# Refining a minibinder against a cyanobacterial CheY-subfamily protein

The target is a CheY-subfamily protein from Cyanophyceae, or possibly one domain of it: MKTVLVVEDTKSDQLLVQGLLKSMGTEAVICNNADEALEWLNKNTVPDLIMLDIVMPDISGYDLCRKIRGELALEDVPIVFCSTKNEDYDRFWALRQGGNAYLIKPYSPIELMKTVKPYIS

The starting design is a 65-residue minibinder: QRSSLSDEEREELRRDIRSYYRFYKDFYDEYEDHGGPYGEEDFEEIIENFLDFLEELLEELEEMR

The two are predicted to dock like this:
């Protein structure tokens, strides 16, 4: 069973991504914020994919990505950034921050599947 | 889980889920009409299952006890 860690603070978005991943045969672990995600990653086996919302109340998804890569030394786990921002600069910047891909909300089902499927299949 | 949401929070969640349902239903209908070149069967089944999930969630959110 493939596992995706999802860091998302909005309940409806949590349920959306959980439902989409379940429809793809994948288990989603939902964390409401960066602290929950870091705690989970310290206690559990590395997930097959991490999906990070960029805009969060505590720290940005970019800051969390840096902590995952640096403080936790999880250099190989794929990270997908999720945002409402839809500019080429935002995609480029996300990849430079250590992410593997960038998804725009609300998720196109095709875009989500194409982006996520290589990491969970 | 229902006991952890206020009536106002449940109503807001219902509206969001309905919006998602309409968005993905429209997308699914457009893909069914046009047909996809690759992986069409898997994609359509996945979206159908997701729409079923959203319908079940909406039914749960409308139940009050």
């Amino acid at each position: 069973m493939k596992t995706v860690l999802v860091v998302e603070d909005t309940k409806s978005d949590q349920l959306l991504v959980q439902g989409l991943l379940k429809s793809m045969g994948t288990e989603a672990v939902i964390c409401n914020n960066a602290d929950e995600a870091l705690e989970w990653l310290n206690k559990n086996t590395v997930p097959d994919l991490i999906m990070l919302d960029i805009v969060m109340p505590d720290i940005s998804g970019y800051d969390l990505c840096r902590k995952i890569r640096g403080e936790l030394a999880l250099e190989d786990v794929p990270i997908v950034f999720c945002s409402t921002k839809n500019e080429d600069y935002d995609r480029f910047w996300a990849l430079r921050q250590g992410g593997n891909a960038y998804l725009i909300k609300p998720y196109s089902p095709i875009e989500l599947m194409k982006t996520v499927k290589p990491y969970i299949s | 889980q229902r006991s952890s949401l206020s009536d106002e929070e449940r109503e807001e969640l219902r509206r969001d889920i309905r919006s998602y349902y309409r968005f993905y239903k429209d997308f699914y209908d457009e893909y069914e009409d046009h047909g996809g070149p690759y992986g069409e069967e898997d994609f359509e089944e996945i979206i159908e299952n997701f729409l079923d999930f959203l319908e079940e969630l909406l039914e749960e959110l409308e139940e009050m006890r």

On the target, the site spans a helical stretch from Lys11 to Met24, a loop from Pro106 to Ser108, and a second helical stretch from Pro109 to Lys117. Its nonpolar side chains include Leu15, Leu16, Leu20, Ile110 and Met113, while Ser12, Asp13, Ser23 and the lysines supply polar groups. The binder meets this surface with two helices joined by a loop.

All structures and binding outcomes described here come from computation, and none has been measured. Each variant is made from the baseline, meaning the best design so far, and is compared with it.

## 1. Phe50→Leu

Phe50, in binder helix 2, rests against target Leu16, Gly19 and Leu20 and forms a backbone hydrogen bond with target Ser23. Evaluated with Phe50→Leu, the binder is predicted to bind far more strongly than the starting design.

Leucine keeps the packing partners, though not the hydrogen bond in this model. Elsewhere, binder Ile17 now reaches target Ser12, and binder Asn49 reaches target Ser23. A smaller nonpolar side chain may let both helices settle closer. This variant becomes the baseline.

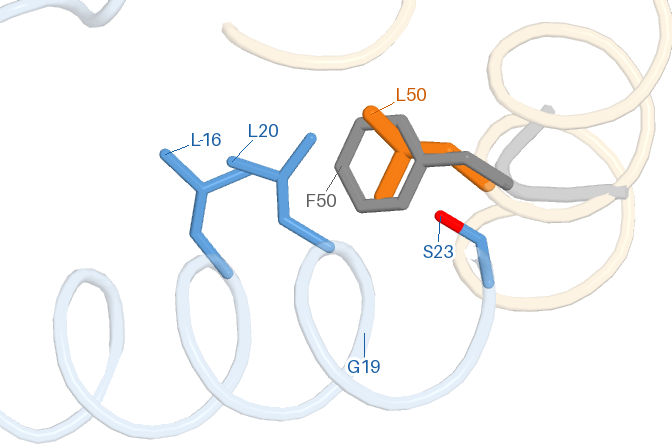
Phe50→Leu, with the old side chain in gray, the new one in orange, and target Leu16, Gly19, Leu20 and Ser23 in blue. Each close-up shows one of several predicted models, with close polar atoms joined by dashes; a bond that most other predictions lack is treated as absent in the text.

## 2. Glu55→Lys

Glu55, also in binder helix 2, has no lasting contact with the target. When you put Glu55→Lys into the binder, predicted affinity holds about level.

Lysine finds no partner on the target either, which probably explains why reversing the charge matters so little. The baseline keeps Glu55.

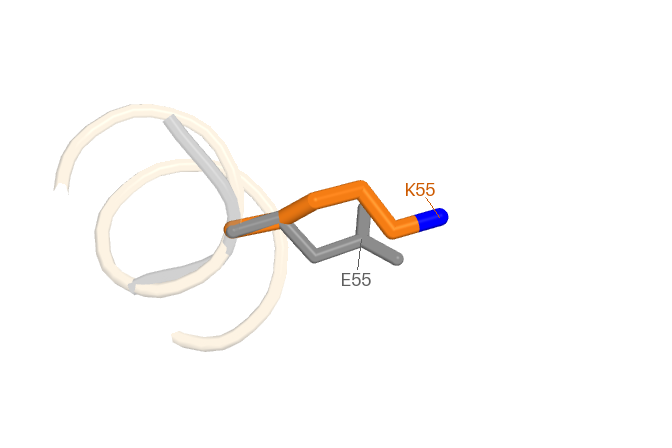
Glu55→Lys, with no target residue near enough to be drawn.

## 3. Phe27→Tyr

Phe27, in binder helix 1, lies against target Ser108 and Pro109. With Phe27→Tyr, the binder's modelled hold on the target is essentially unchanged.

Tyrosine stays on Pro109 but leaves Ser108. The aromatic ring common to both residues seems to do the work, with no evident benefit from the hydroxyl. This variant is set aside.

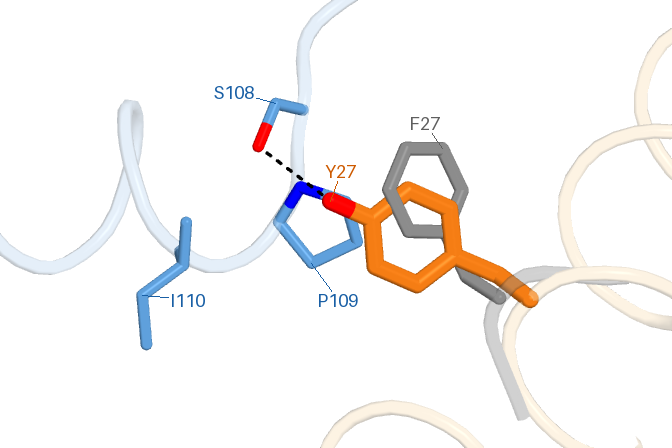
Phe27→Tyr beside target Ser108, Pro109 and Ile110.

## 4. Ile46→Val

Ile46, in binder helix 2, touches target Ser23, Met24 and Met113, with a backbone hydrogen bond to Ser23. Here's what Ile46→Val does to this binder: it leaves predicted affinity about the same.

Valine, one carbon smaller, keeps those neighbors without the hydrogen bond, and binder Pro37 comes to touch target Ile110. Either branched side chain appears to cover this patch adequately. Ile46 stays.

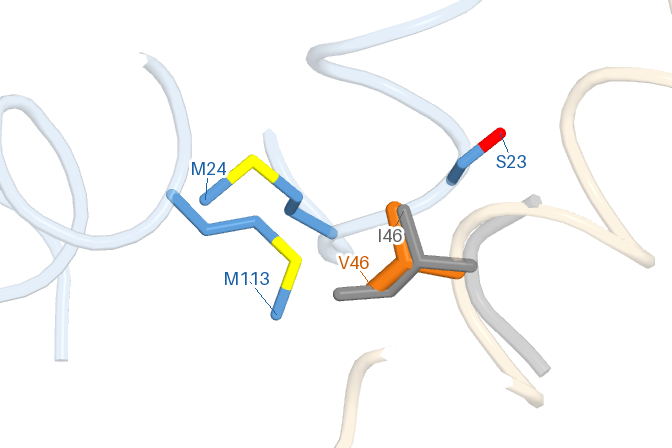
Ile46→Val among target Ser23, Met24 and Met113.

## 5. Phe43→Tyr

Phe43, in binder helix 2, sits on the nonpolar cluster of target Pro109, Ile110 and Met113. Evaluated with Phe43→Tyr, the binder is expected to bind about as strongly as the baseline.

Tyrosine retains only Met113, and the contacts do not explain why that loss costs so little. The baseline keeps Phe43.

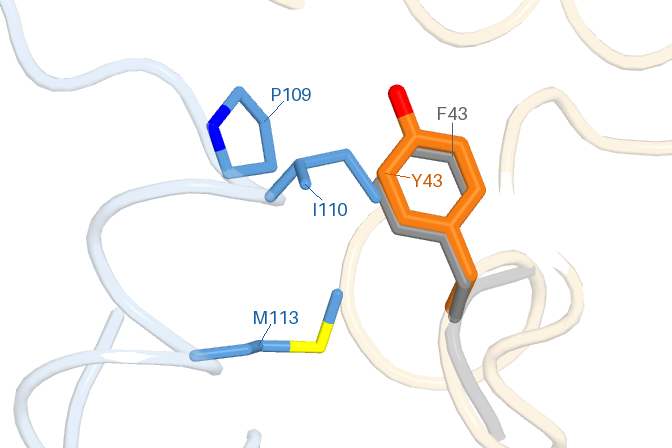
Phe43→Tyr next to target Pro109, Ile110 and Met113.

## 6. Glu40→Leu

Glu40, in the binder's connecting loop, touches target Met113. When you put Glu40→Leu into the binder, computed affinity rises.

Leucine spans target Ile110, Met113 and Lys114, while binder Tyr31 and Pro37 also close in on Ile110. This largely nonpolar patch probably suits a hydrocarbon better than a carboxylate, which is costly to take out of water. Leu40 joins the baseline.

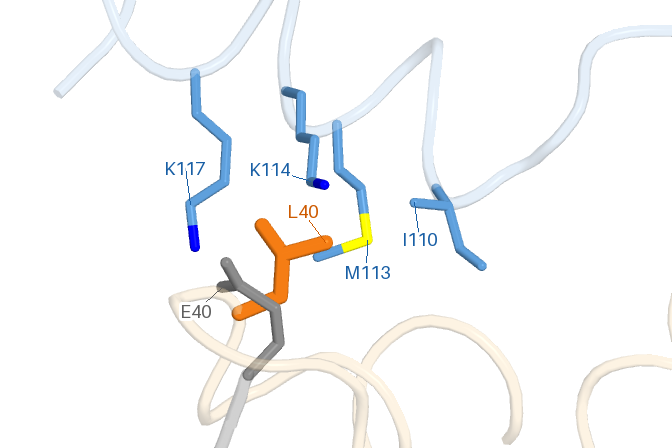
Glu40→Leu with target Ile110, Met113, Lys114 and Lys117.

## 7. Phe27→Tyr, Asn49→Lys and Phe53→Tyr

In binder helix 1, Phe27 now touches target Ser108, Pro109 and Ile110. In helix 2, Asn49 meets target Ser23 and Phe53 meets target Gly19. With Phe27→Tyr, Asn49→Lys and Phe53→Tyr together, the predicted hold on the target tightens.

Tyr27 and Lys49 keep their predecessors' partners. Tyr53 stays on Gly19, and also leans on target Leu15 and hydrogen-bonds to its backbone. That bond is a plausible source of the gain, especially as Phe27→Tyr alone is neutral on an earlier baseline, but this variant cannot assign credit to any one substitution. All three are carried forward.

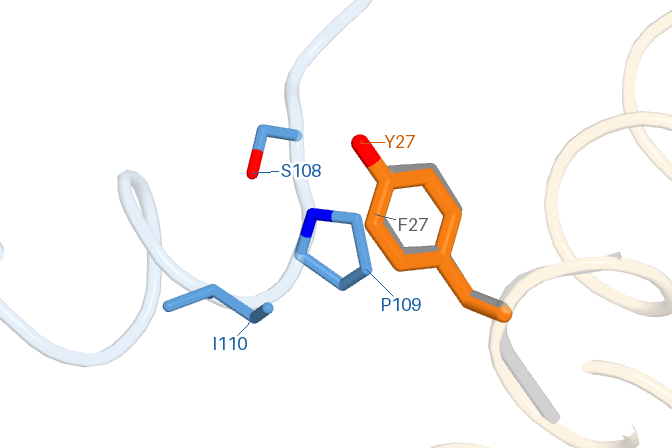
Phe27→Tyr alongside target Ser108, Pro109 and Ile110.

## 8. Phe23→Leu

Phe23, in binder helix 1, lies against Pro106 and Tyr107 of the target's loop. Here's what Phe23→Leu does: it keeps computed affinity roughly unchanged.

Leucine only grazes target Tyr107 and Ser108. Binder Tyr20 trades its contact with target Ser12 for Pro106 and Tyr107, hydrogen-bonding to the latter's backbone. Binder Tyr24 loses its packing against target Leu20, as does binder Tyr53 against target Leu15. Tyr20 may be compensating for the missing ring. The baseline retains Phe23.

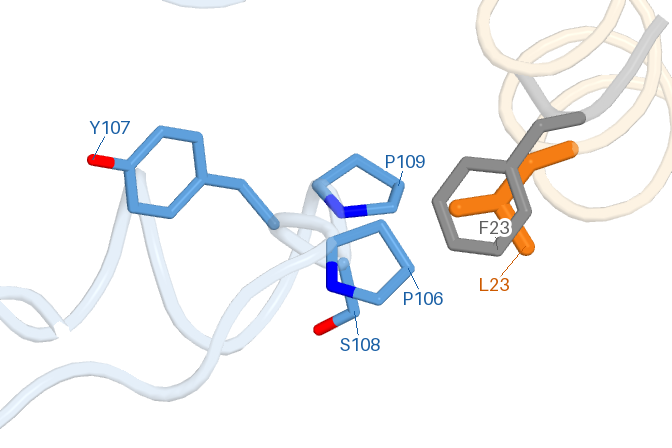
Phe23→Leu near target Pro106, Tyr107, Ser108 and Pro109.

## 9. Asp42→Glu

Asp42, in the binder's connecting loop, forms a salt bridge with target Lys117. Evaluated with Asp42→Glu, the binder is predicted to bind more weakly than the baseline.

Glutamate keeps the bridge and adds target Met113, and binder Ile17 gains target Leu15. However, binder Phe23, Tyr24 and Tyr27 lose target Tyr107, Leu20 and Ser108, respectively. Accommodating the longer side chain may shift the aromatic face of helix 1. Asp42 stays.

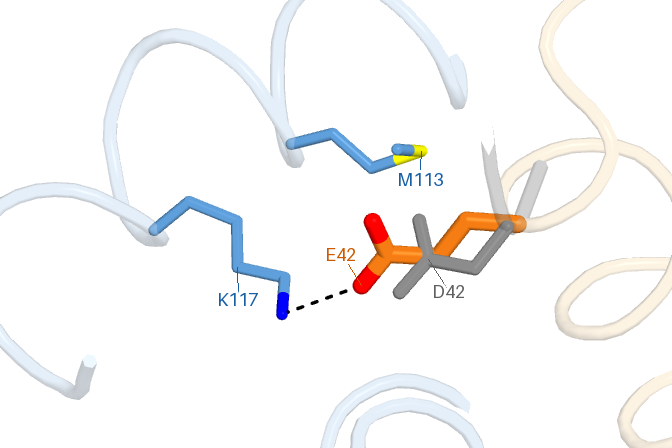
Asp42→Glu beside target Met113 and Lys117.

## 10. Ile17→Ala

Ile17, in binder helix 1, touches target Ser12. When you put Ile17→Ala into the binder, predicted affinity falls.

Alanine makes no persistent contact with the target. Although it favors helices, its methyl group is probably too small to fill the space that isoleucine occupies. The baseline keeps Ile17.

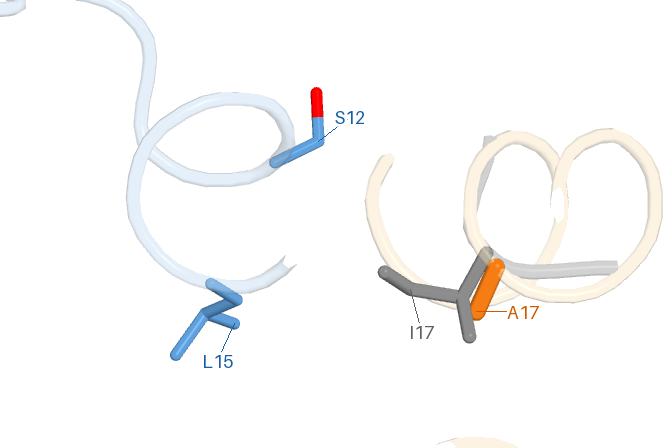
Ile17→Ala with target Ser12 and Leu15.

## 11. Ile46→Val

In the current baseline, binder Ile46 still rests on target Ser23, Met24 and Met113. With Ile46→Val, the modelled hold is about the same.

Valine reaches the same partners. As in variant 4, isoleucine's extra carbon appears to add little, and removing it brings no advantage. Ile46 is retained.

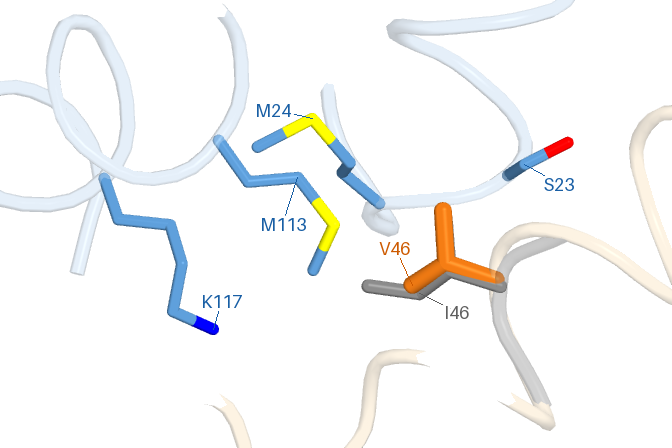
Ile46→Val near target Ser23, Met24, Met113 and Lys117.

## 12. Ile17→Ser

This variant places a small polar residue at binder position 17, where isoleucine meets target Ser12. Here's what Ile17→Ser does: it lowers expected affinity.

Serine could in principle hydrogen-bond to Ser12, but it forms no stable contact with the target. Taken with the alanine result, this suggests that the position benefits from nonpolar bulk. Ile17 remains.

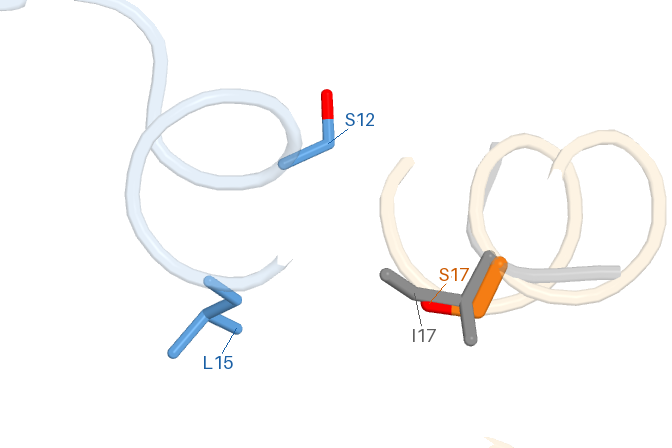
Ile17→Ser with target Ser12 and Leu15.

## 13. Leu40→Met

Leu40, in the binder's connecting loop, covers target Ile110, Met113 and Lys114. Evaluated with Leu40→Met, the binder is computed to bind about as strongly as the baseline.

Methionine covers the same patch, and its similar size and nonpolar character likely make it an even exchange. The baseline keeps Leu40.

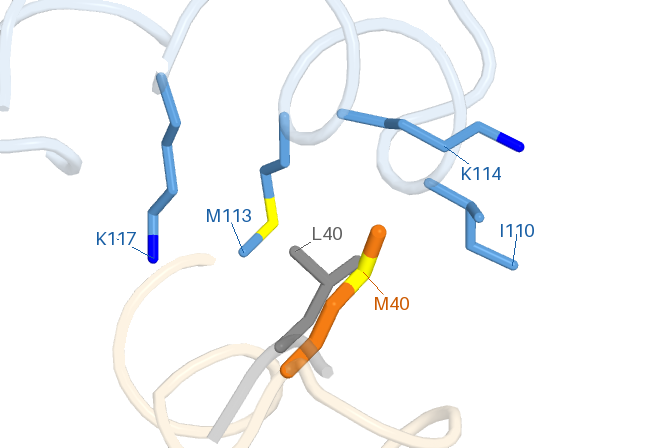
Leu40→Met beside target Ile110, Met113, Lys114 and Lys117.

## 14. Pro37→Ile

Pro37, in the same binder loop, sits against target Ile110. When you put Pro37→Ile into the binder, modelled affinity falls.

Isoleucine also reaches Ile110, but binder Tyr31 no longer does. Proline's ring restricts the backbone, so it may hold the loop in a shape that positions nearby residues. Pro37 stays.

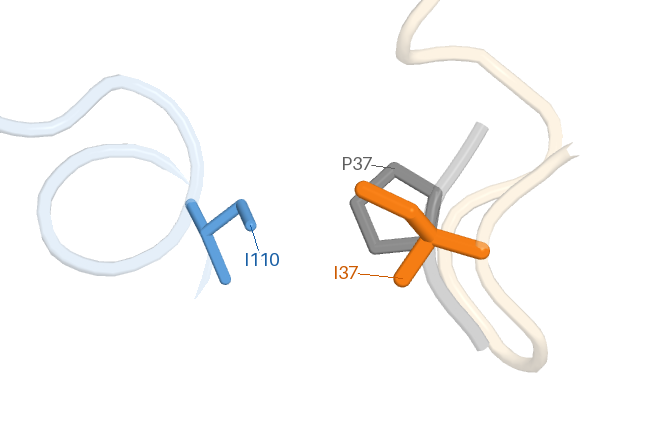
Pro37→Ile next to target Ile110.

## 15. Leu40→Tyr

Here an aromatic ring replaces binder Leu40, which touches target Ile110, Met113 and Lys114. With Leu40→Tyr, the predicted hold loosens.

Tyrosine keeps Met113 and Lys114, but both it and binder Tyr27 are out of contact with Ile110. A backbone hydrogen bond to target Ser23 also passes from binder Leu50 to Ile46. The large, rigid ring probably fits this patch less well than leucine or methionine. Leu40 is retained.

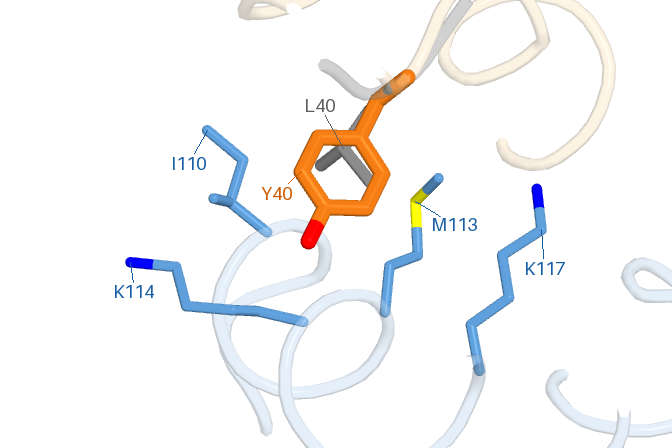
Leu40→Tyr beside target Ile110, Met113, Lys114 and Lys117.

## 16. Arg2→Phe

Arg2, in the binder's N-terminal loop, lies close to target Lys11, which is also positively charged. Here's what Arg2→Phe does: it raises predicted affinity.

Phenylalanine settles on target Leu15, although binder Ile17 loses touch with target Ser12. The gain may come from relieving charge repulsion, from covering more nonpolar surface, or from both. Phe2 joins the baseline.

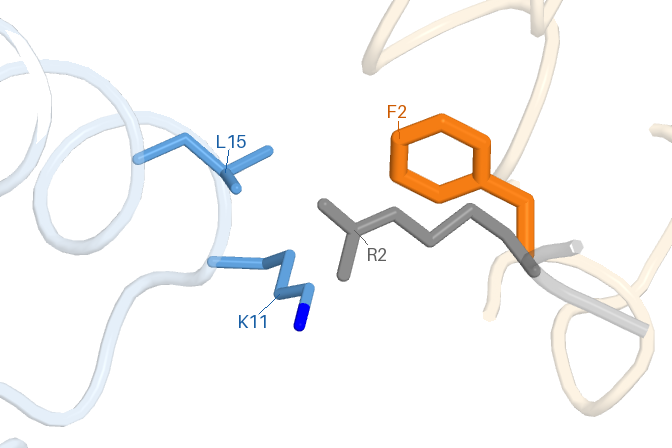
Arg2→Phe with target Lys11 and Leu15.

## The resulting design

Variant 16 is the best design overall, carrying Arg2→Phe, Phe27→Tyr, Glu40→Leu, Asn49→Lys, Phe50→Leu and Phe53→Tyr. It is predicted to bind far more strongly than the starting design, and its interface is modelled with confidence.

Its sequence is: QFSSLSDEEREELRRDIRSYYRFYKDYYDEYEDHGGPYGLEDFEEIIEKLLDYLEELLEELEEMR

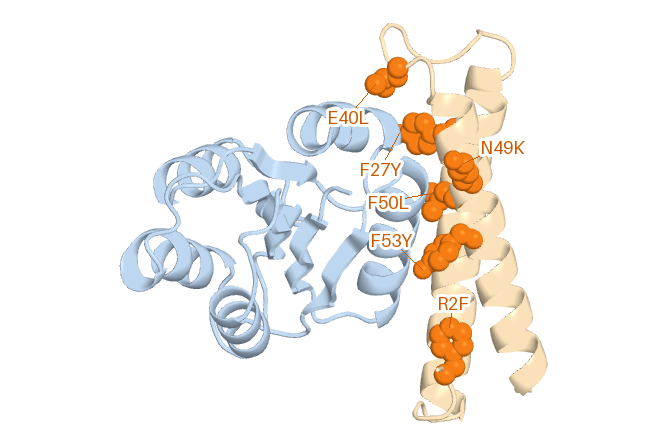
The whole final complex, with the target in pale blue, the binder in pale orange, and side chains that differ from the start as orange spheres.

## What this target wants from a binder

Along the target's first helical stretch, the predictions favor nonpolar side chains of well-matched size. Leucine in place of phenylalanine at binder position 50, facing target Leu16, Gly19 and Leu20, gives the largest step. Target Leu15 is covered by binder Phe2, Leu13, Tyr53 and Leu57, though the evidence for Tyr53 comes only in combination with Tyr27 and Lys49.

Around target Pro109, Ile110 and Met113, the predictions favor leucine or methionine at binder position 40 and proline at 37. They accept phenylalanine or tyrosine at 27 and 43, and isoleucine or valine at 46. Aspartate at 42 is the preferred partner for target Lys117. Binder Asp16, Tyr20 and Tyr24 hydrogen-bond to target Ser12, Asp13 and the Tyr107 backbone, respectively, but no variant tests their importance.

The predictions argue against arginine at binder position 2, alanine or serine at 17, isoleucine at 37, glutamate or tyrosine at 40, and glutamate at 42. Check the whole interface after each substitution, because a new side chain can keep its own partners while contacts elsewhere slip and predicted affinity falls.